User: A phenylalanine sits amid the exposed strands of this site on aspartate/glutamate leucyltransferase from Agarivorans. How does my minibinder meet it?

Target: MQLPIGLSQISPCPYLPEQKEQLCFTLCNSQQKTDYYPQLLALGFRRSGNELYRPACEHCHACQSLRVDTQGFSASRSQKRILNKNKLVTMQWEEELNQVDYRLFERYIAARHQDGSMYPASEESFFQFLSCDWSNTQYLKLFLNDQLIAVCVTDVQENAYSAVYTFFEPNLAQLSLGNLAVLMQISAAQQNNKSWLYLGYQVDNCKKMNYKRNYLPHQRFINGKWQ

Starting design: MIDKLIALLANILLDFAGESPNAKKLYEWIKKKYPEPAYFNFIIDPNLTLKQAKEYIKDFLDSYVEFKEIKEKAKDFLQ

This is the structural model for those sequences.
Amino acid sequence: MQLPIGLSQISPCPYLPEQKEQLCFTLCNSQQKTDYYPQLLALGFRRSGNELYRPACEHCHACQSLRVDTQGFSASRSQKRILNKNKLVTMQWEEELNQVDYRLFERYIAARHQDGSMYPASEESFFQFLSCDWSNTQYLKLFLNDQLIAVCVTDVQENAYSAVYTFFEPNLAQLSLGNLAVLMQISAAQQNNKSWLYLGYQVDNCKKMNYKRNYLPHQRFINGKWQ
Amino acid sequence: MIDKLIALLANILLDFAGESPNAKKLYEWIKKKYPEPAYFNFIIDPNLTLKQAKEYIKDFLDSYVEFKEIKEKAKDFLQ
Repeated sequence: MQLPIGLSQISPCPYLPEQKEQLCFTLCNSQQKTDYYPQLLALGFRRSGNELYRPACEHCHACQSLRVDTQGFSASRSQKRILNKNKLVTMQWEEELNQVDYRLFERYIAARHQDGSMYPASEESFFQFLSCDWSNTQYLKLFLNDQLIAVCVTDVQENAYSAVYTFFEPNLAQLSLGNLAVLMQISAAQQNNKSWLYLGYQVDNCKKMNYKRNYLPHQRFINGKWQ
Repeated sequence: MIDKLIALLANILLDFAGESPNAKKLYEWIKKKYPEPAYFNFIIDPNLTLKQAKEYIKDFLDSYVEFKEIKEKAKDFLQ
């Protein structure tokens, strides 16, 4: 089983200023992506839009794919406090994104990610990059008093969920919605007997990317092995 | 990410420009339309065949609405 790949240029790392980034992309068709996605996810690949990629940095190993052991998960004291504060938040699986989801995404990008590639938000980019033609992609949506407050873009595997992207109401910062979203995804995985929740890359020395280690127990993909 | 995806597409086409005149035409059009540095920076699998490249590029262009114009220009290459 060999898939053709493309290696990006070596360029400055967006997470660690003194490091260089290089990415590996699969050059396979949609059916091959569907067929191999569970294996590629376990090998540290992630999905962005319709593409599968992973870090392939020559001398840096700081980007560690991380998966939470959902059946063994034990909330910390601070995580329990977040759950208690949000007792009235409900969650619902949906198969499609809609205009209400887009309006939330628009607020989220404008408030938090003006320096990102998705700013300014557009309807076309939203529906295109947050859905996927070849993956079983579902949307875990969080509600407070019937108002949408978060959307978790989730790829569903037989034994796992992969958290592809999450956006939430920036005007409710006191509710810790970023952490709540992860906690609710873990709960959903427990309810549906998924052993793992993939959270993407943990980067210990990058403040934006080092929070995933707080969900315990977890494994990291290091030197070709989950440990 | 869009810039990296355009660069990936351009580098695939460049690899086949010698054996496919339509790949060459599309590459040259993309190079004029988009900033140059993005196109010279992917290393493409030397075992990728033209048939595989067309299959990937077809699915790639169908997947991204931002690439509507590229999709129109790619019709001859994808035949």

Expert: That is target Phe25, covered by binder Met1 and Phe42. The binder's strand pairs with the target backbone between Ile5 and Gln9, while the loop carrying binder Tyr64 to Glu66 reaches a target helix. All structures and binding outcomes here come from prediction, and none is measured.

User: What does L5E+D62K do?

Expert: Binder Leu5 rests against target Glu51, and binder Asp62 grazes target Gln128. The mutant ranks far lower than the start and has no reliable placement. Putting one glutamate beside another may cause repulsion, though the charge reversal at 62 could also contribute.

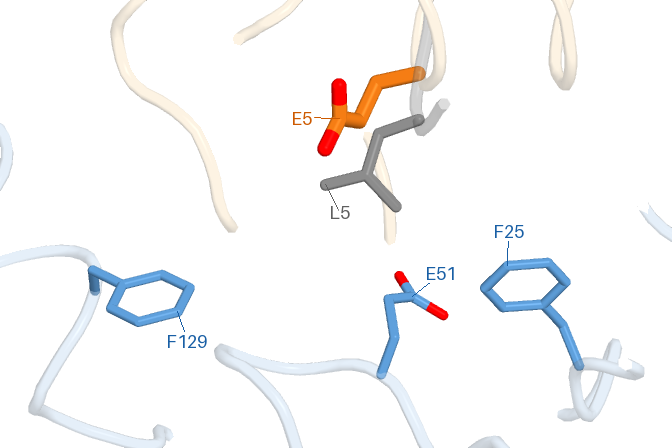
L5E near target Phe25, Glu51 and Phe129, with the old side chain gray, the new one orange and target residues blue. Here and below, any dashes link polar atoms that lie close in one sampled model; the text follows the consensus of the predictions, so the two can differ.

User: And S20D+V65P?

Expert: Binder Ser20 has no lasting target contact, while Val65 lies against target Glu124 and Gln128. Computed binding goes down, and the binder's position becomes uncertain. Proline may constrain the contact loop awkwardly, but its effect is not isolated.

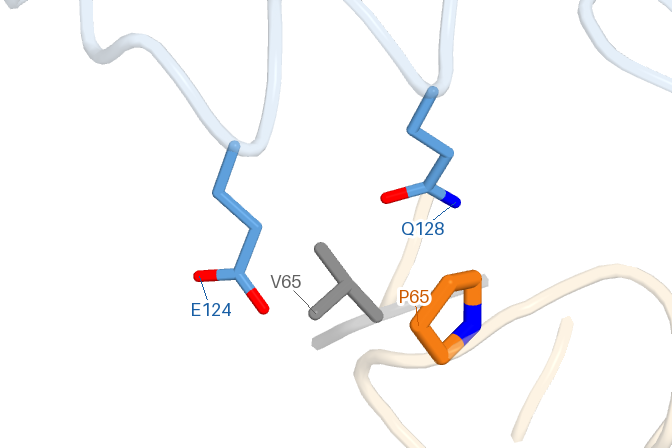
V65P beside target Glu124 and Gln128.

User: How about N41L+F60Y?

Expert: Binder Asn41 shares a backbone hydrogen bond with target Gln9, and Phe60 just brushes target Glu51. The pair is predicted to be strongly deleterious, with no dependable complex. Leucine may suit the polar surroundings poorly, or tyrosine's added hydroxyl may be hard to accommodate.

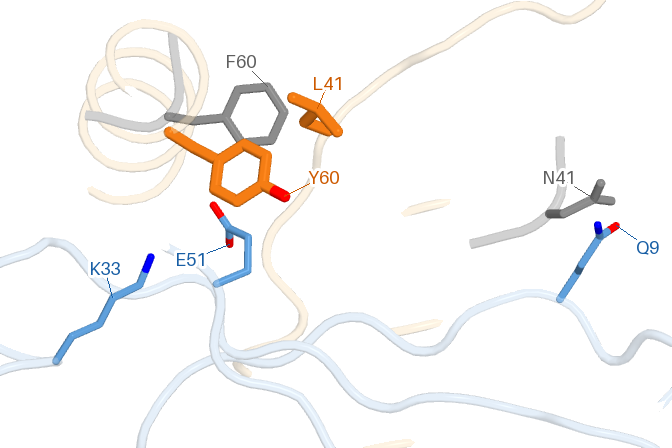
N41L+F60Y laid onto the earlier design's pose, with target Gln9, Lys33 and Glu51.

User: What happens with I44M+D62P?

Expert: Ile44, on the binder's strand, leans on target Leu27, and Asp62 skims target Gln128. These swaps are expected to hurt badly and leave the docking unresolved. Proline lacks the amide hydrogen a helix uses, so it may disrupt the binder at 62; methionine also favors strands less than isoleucine does.

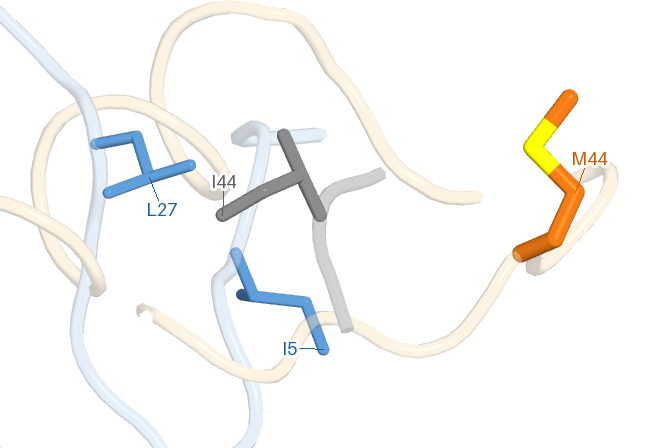
I44M overlaid on the earlier design's pose, near target Ile5 and Leu27.

User: And L48K+E66S?

Expert: Binder Leu48 sits against target Pro4, and Glu66 hydrogen-bonds to target Ser125. Computed binding drops sharply, and no trustworthy arrangement emerges. Lysine brings charge to a nonpolar contact, while serine may be too short to replace glutamate.

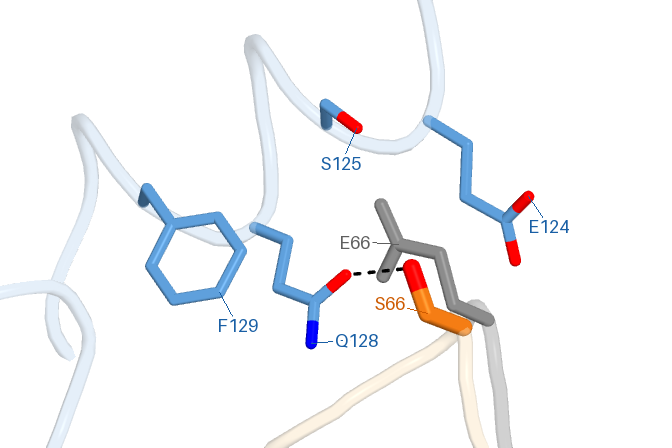
E66S with target Glu124, Ser125, Gln128 and Phe129.

User: What about F40Q+N41K?

Expert: Binder Phe40 makes no persistent target contact, and Asn41 pairs with the backbone of target Gln9. The mutant is predicted to boost binding and becomes the best design so far. Gln40 now lies against Gln9, while the Lys41 backbone keeps the pairing and adds a hydrogen bond to that residue. Trading an idle ring for a polar contact may help, though neither swap is tested alone.

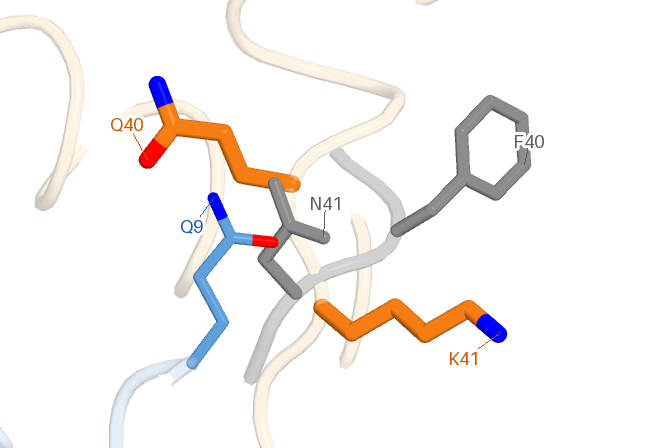
F40Q+N41K beside target Gln9.

User: From there, what does Q40N+V65P do?

Expert: Binder Gln40 touches target Gln9; Val65 now contacts target Glu124 and Ser125, with a backbone hydrogen bond to Gln128. The mutant ranks much lower. Asn40 loses steady contact, Pro65 merely rests on Gln128, and the backbone of binder Asp62 loses its bond to Gln128. Shorter reach and a stiffer loop are both plausible causes.

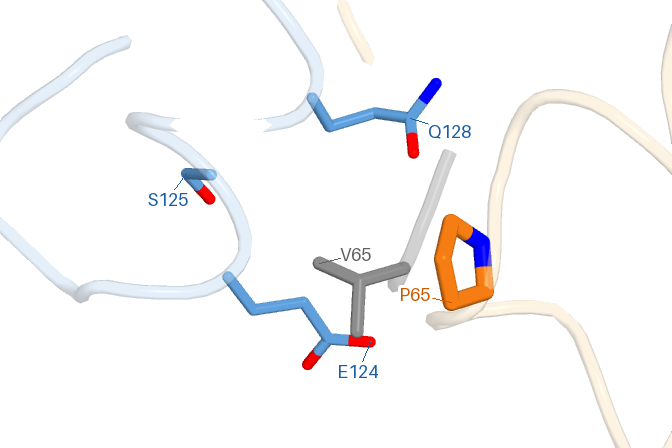
V65P among target Glu124, Ser125 and Gln128.

User: How does D45I+Y56L fare?

Expert: Binder Asp45 touches target Pro4 and bonds to the Ile5 backbone through both its own backbone and its side chain. Binder Tyr56 meets target Leu27 and hydrogen-bonds to Glu51. The swaps are predicted to diminish binding greatly, with no settled placement. Neither new side chain can hydrogen-bond, which may explain it.

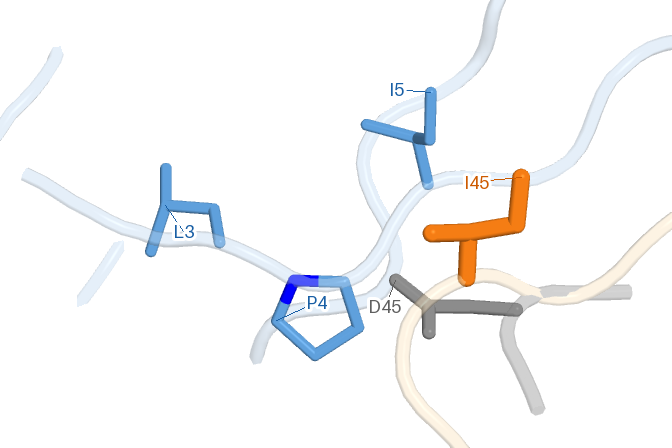
D45I near target Leu3, Pro4 and Ile5.

User: And L8M+D59Y?

Expert: Binder Leu8 covers target Phe25 and Leu27, while Asp59 bonds to the backbone and side chain of target Ser30. Computed binding falls steeply. Met8 keeps the same partners; Tyr59 rests on target Ser30 and Asn50 and bonds to Asp133 and Trp134. Binder Tyr56 gains target Cys28, but binder Leu48 leaves Leu27 and Glu55 loses its bond to target Asn29. The new contacts perhaps cannot replace aspartate's compact fit at the start of a target helix.

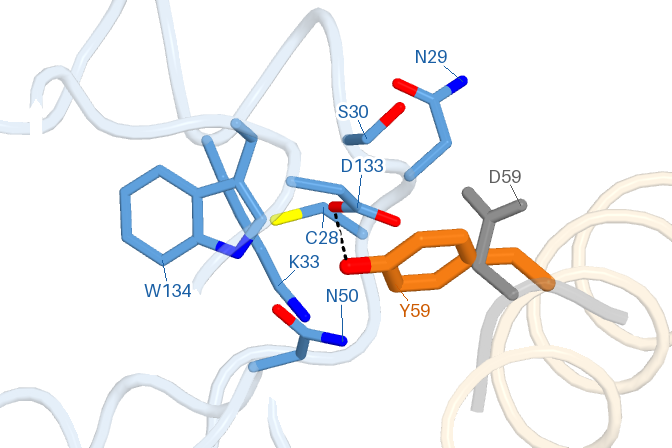
D59Y with target Cys28, Asn29, Ser30, Lys33, Asn50, Asp133 and Trp134.

User: What about K41S+L48W?

Expert: Binder Lys41 holds target Gln9 through its backbone, and Leu48 contacts target Pro4 and Leu27. The combination is expected to hurt severely, and the binder cannot be placed reliably. Tryptophan may be too bulky there, although serine could share the blame.

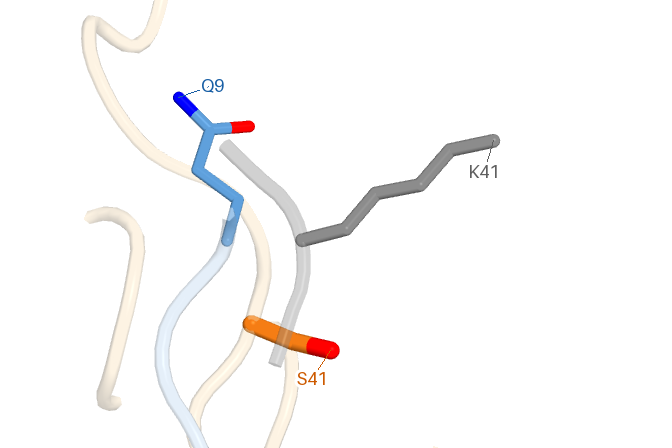
K41S superimposed on the earlier design's pose, beside target Gln9.

User: And D15Q+F60S?

Expert: Binder Asp15 has no stable target contact, and Phe60 only grazes target Glu51. Computed binding goes up greatly, making this the best design so far. Gln15 still has no steady partner, and Ser60 lightly brushes target Asn50 and Glu51. Binder Tyr64 gains packing against Asn50, while the Asp45 side chain loses its bond to target Ile5 and the Ser63 backbone its bond to target Gln128. A smaller residue at 60 may let Tyr64 settle, but the contacts hardly explain so large a gain, and Gln15 may contribute.

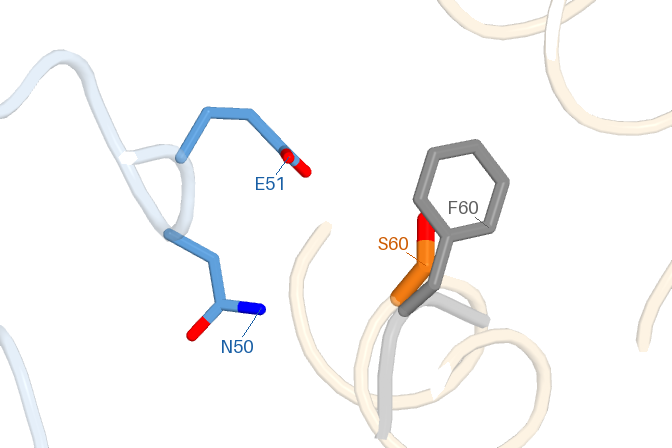
F60S near target Asn50 and Glu51.

User: On that background, what does S60P+E66W do?

Expert: Binder Ser60 skims target Asn50 and Glu51, and Glu66 bonds to target Ser125. The mutant is predicted to be highly deleterious, without a credible docking. Proline probably disturbs the binder's helix, and tryptophan replaces a bonding carboxylate with a large ring.

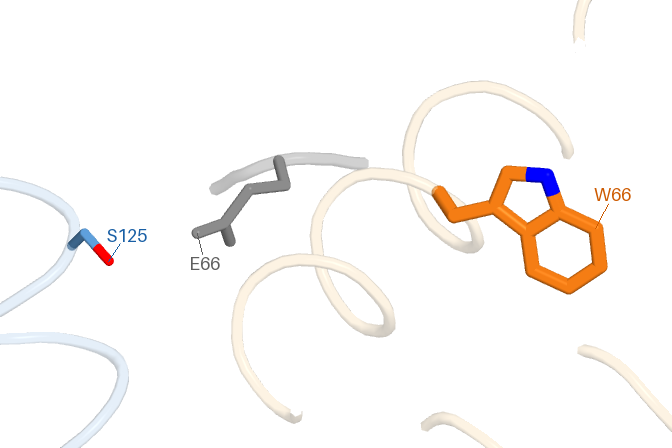
E66W laid onto the earlier design's pose, beside target Ser125.

User: How about K41N+V65Q?

Expert: The backbone of binder Lys41 bonds to target Gln9; Val65 touches target Glu124 and Ser125 and bonds through its backbone to Gln128. This one ranks lower. Asn41 keeps the same bonds, so they do not require lysine. Gln65 retains Glu124 and Gln128 but loses Ser125. Binder Ser63 regains its Gln128 bond, and Ile12 leaves target Leu27. Valine may fit the target helix more snugly, though lysine's charge could matter too.

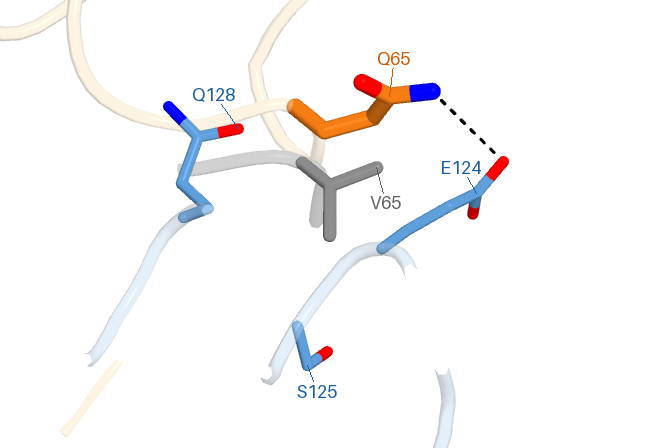
V65Q with target Glu124, Ser125 and Gln128.

User: And D45I+V65S?

Expert: Binder Asp45 meets target Pro4 and pairs with Ile5, while Val65 contacts target Glu124, Ser125 and Gln128. Computed binding goes far down. Ile45 keeps the pairing but leans on Ile5 instead of Pro4. Ser65 adds hydrogen bonds to Glu124 and Gln128 and loses Ser125. Binder Lys4, Ile44 and Pro46 gain packing, yet Lys4 loses its salt bridge to target Glu21, and Tyr64 its packing against target Asn50. The interface seems to shift at a cost the added bonds do not repay.

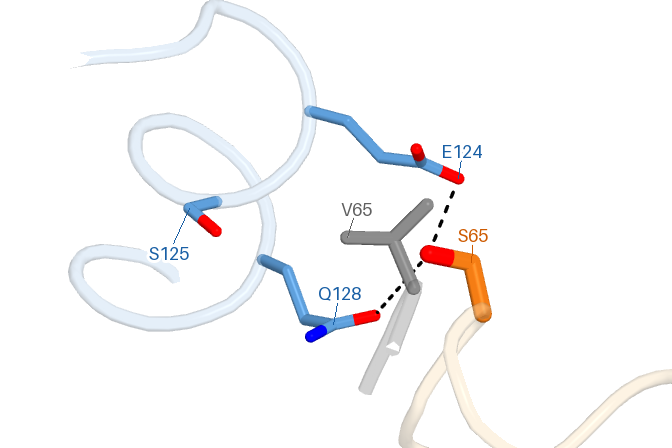
V65S beside target Glu124, Ser125 and Gln128.

User: What happens with D45Y+S63T?

Expert: Binder Asp45 lies along target Pro4 and Ile5, and Ser63 nestles against target Asn50 with a hydrogen bond. The pair is predicted to diminish binding sharply, leaving the complex uncertain. Like isoleucine, tyrosine may be a poor substitute for a small polar loop residue, and threonine's extra methyl could crowd Asn50.

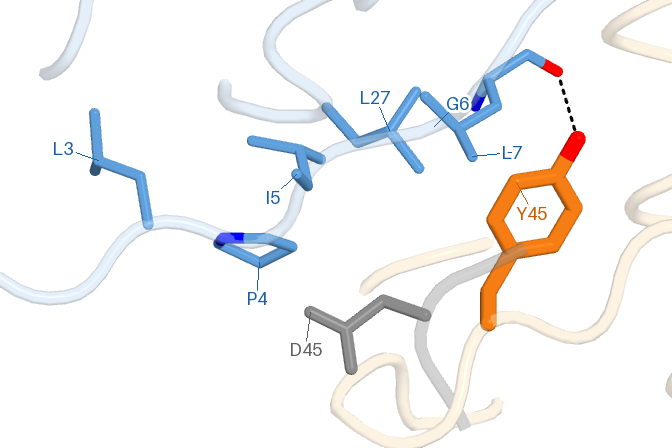
D45Y with target Leu3, Pro4, Ile5, Gly6, Leu7 and Leu27.

User: And K41Y+F42M?

Expert: Binder Lys41 pairs with target Gln9, and Phe42 spreads across target Gly6, Leu7, Ser8 and Phe25. The mutant ranks far lower, with no convincing placement. Glycine leaves room for a flat ring that methionine may fill poorly, though Tyr41 cannot be excluded as a cause.

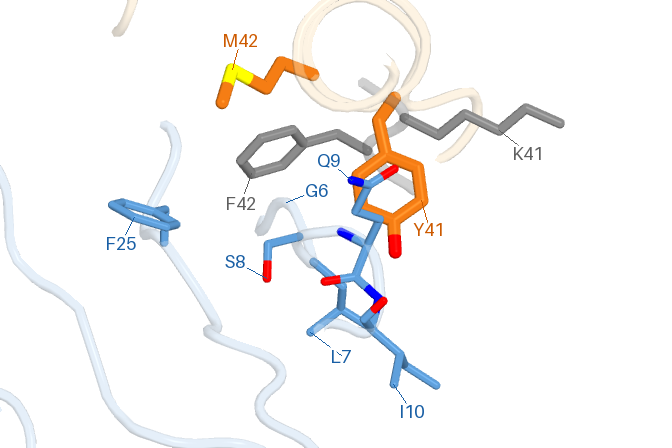
K41Y+F42M overlaid on the earlier design's pose, with target Gly6 through Ile10 and Phe25.

User: What about I43K+K51E?

Expert: Binder Ile43 pairs with the backbone of target Leu7, and binder Lys51 has no regular target contact. The swaps are predicted to be about neutral and are not carried forward. Lys43 keeps the pairing, and the binder's new Glu51 finds no steady partner. Position 43 probably tolerates the change because its contact uses the backbone.

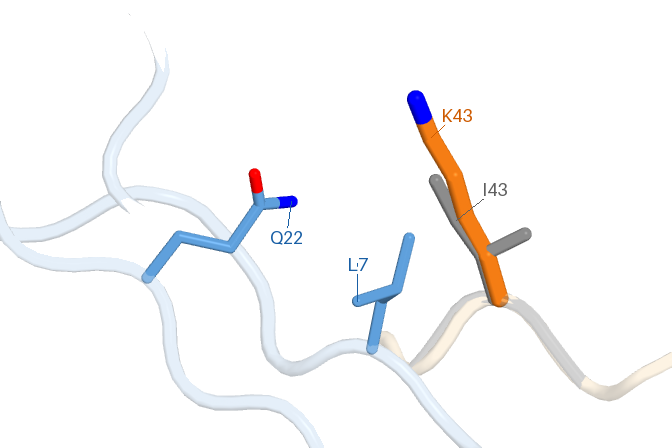
I43K near target Leu7 and Gln22.

User: And L5M+L48F?

Expert: Binder Leu5 touches target Phe25 and Glu51, and Leu48 touches target Pro4 and Leu27. The mutant is expected to hurt binding. Both replacements keep those partners, and binder Lys4 and Val65 gain packing against target Phe25 and Gln128, respectively. However, binder Leu8 leaves Phe25 and Ile12 leaves Leu27, suggesting that longer or larger side chains nudge the first helix aside.

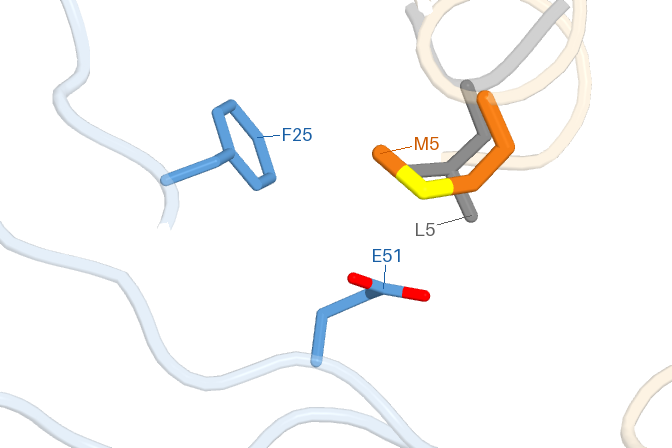
L5M beside target Phe25 and Glu51.

User: Which design ranks highest overall?

Expert: The one carrying D15Q+F40Q+N41K+F60S. It ranks far higher than the start, and its interface is predicted with confidence.

Final design: MIDKLIALLANILLQFAGESPNAKKLYEWIKKKYPEPAYQKFIIDPNLTLKQAKEYIKDSLDSYVEFKEIKEKAKDFLQ

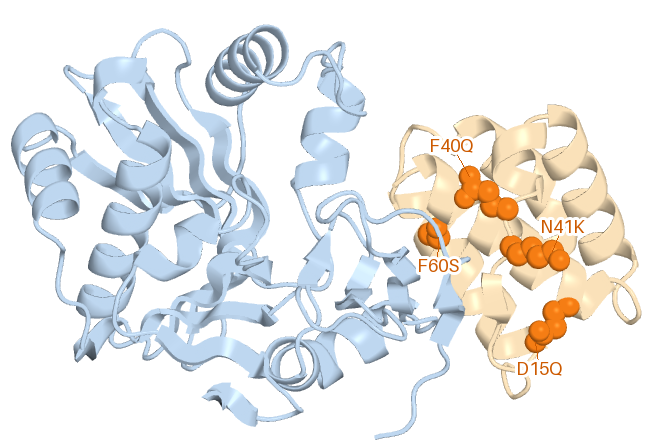
The whole final complex, with the target pale blue, the binder pale orange and side chains that differ from the start as orange spheres.

User: What does this target want from a binder?

Expert: The predictions favor backbone pairing from binder positions 41, 43 and 45 to target Gln9, Leu7 and Ile5, beside a nonpolar cover for target Phe25, Leu27 and Pro4. That cover uses binder Met1, Ile12, leucines at 5, 8 and 48, and the rings of Phe42 and Tyr56.

Around it, they favor well-placed polar groups on the binder: Lys4 for target Glu21, Gln40 for Gln9, Asp59 for Ser30, Ser63 for Asn50, Tyr56 and Tyr64 for Glu51, and Glu66 for Ser125. Small serine at binder position 60, aspartate at 45 and compact valine at 65 are also preferred, while 43 accepts lysine.

Because the swaps come in pairs, each single preference is an inference. With that limit, the predictions argue against proline at binder positions 60, 62 or 65, charge at 5 or 48, and extra bulk at 45, 48, 59 or 66.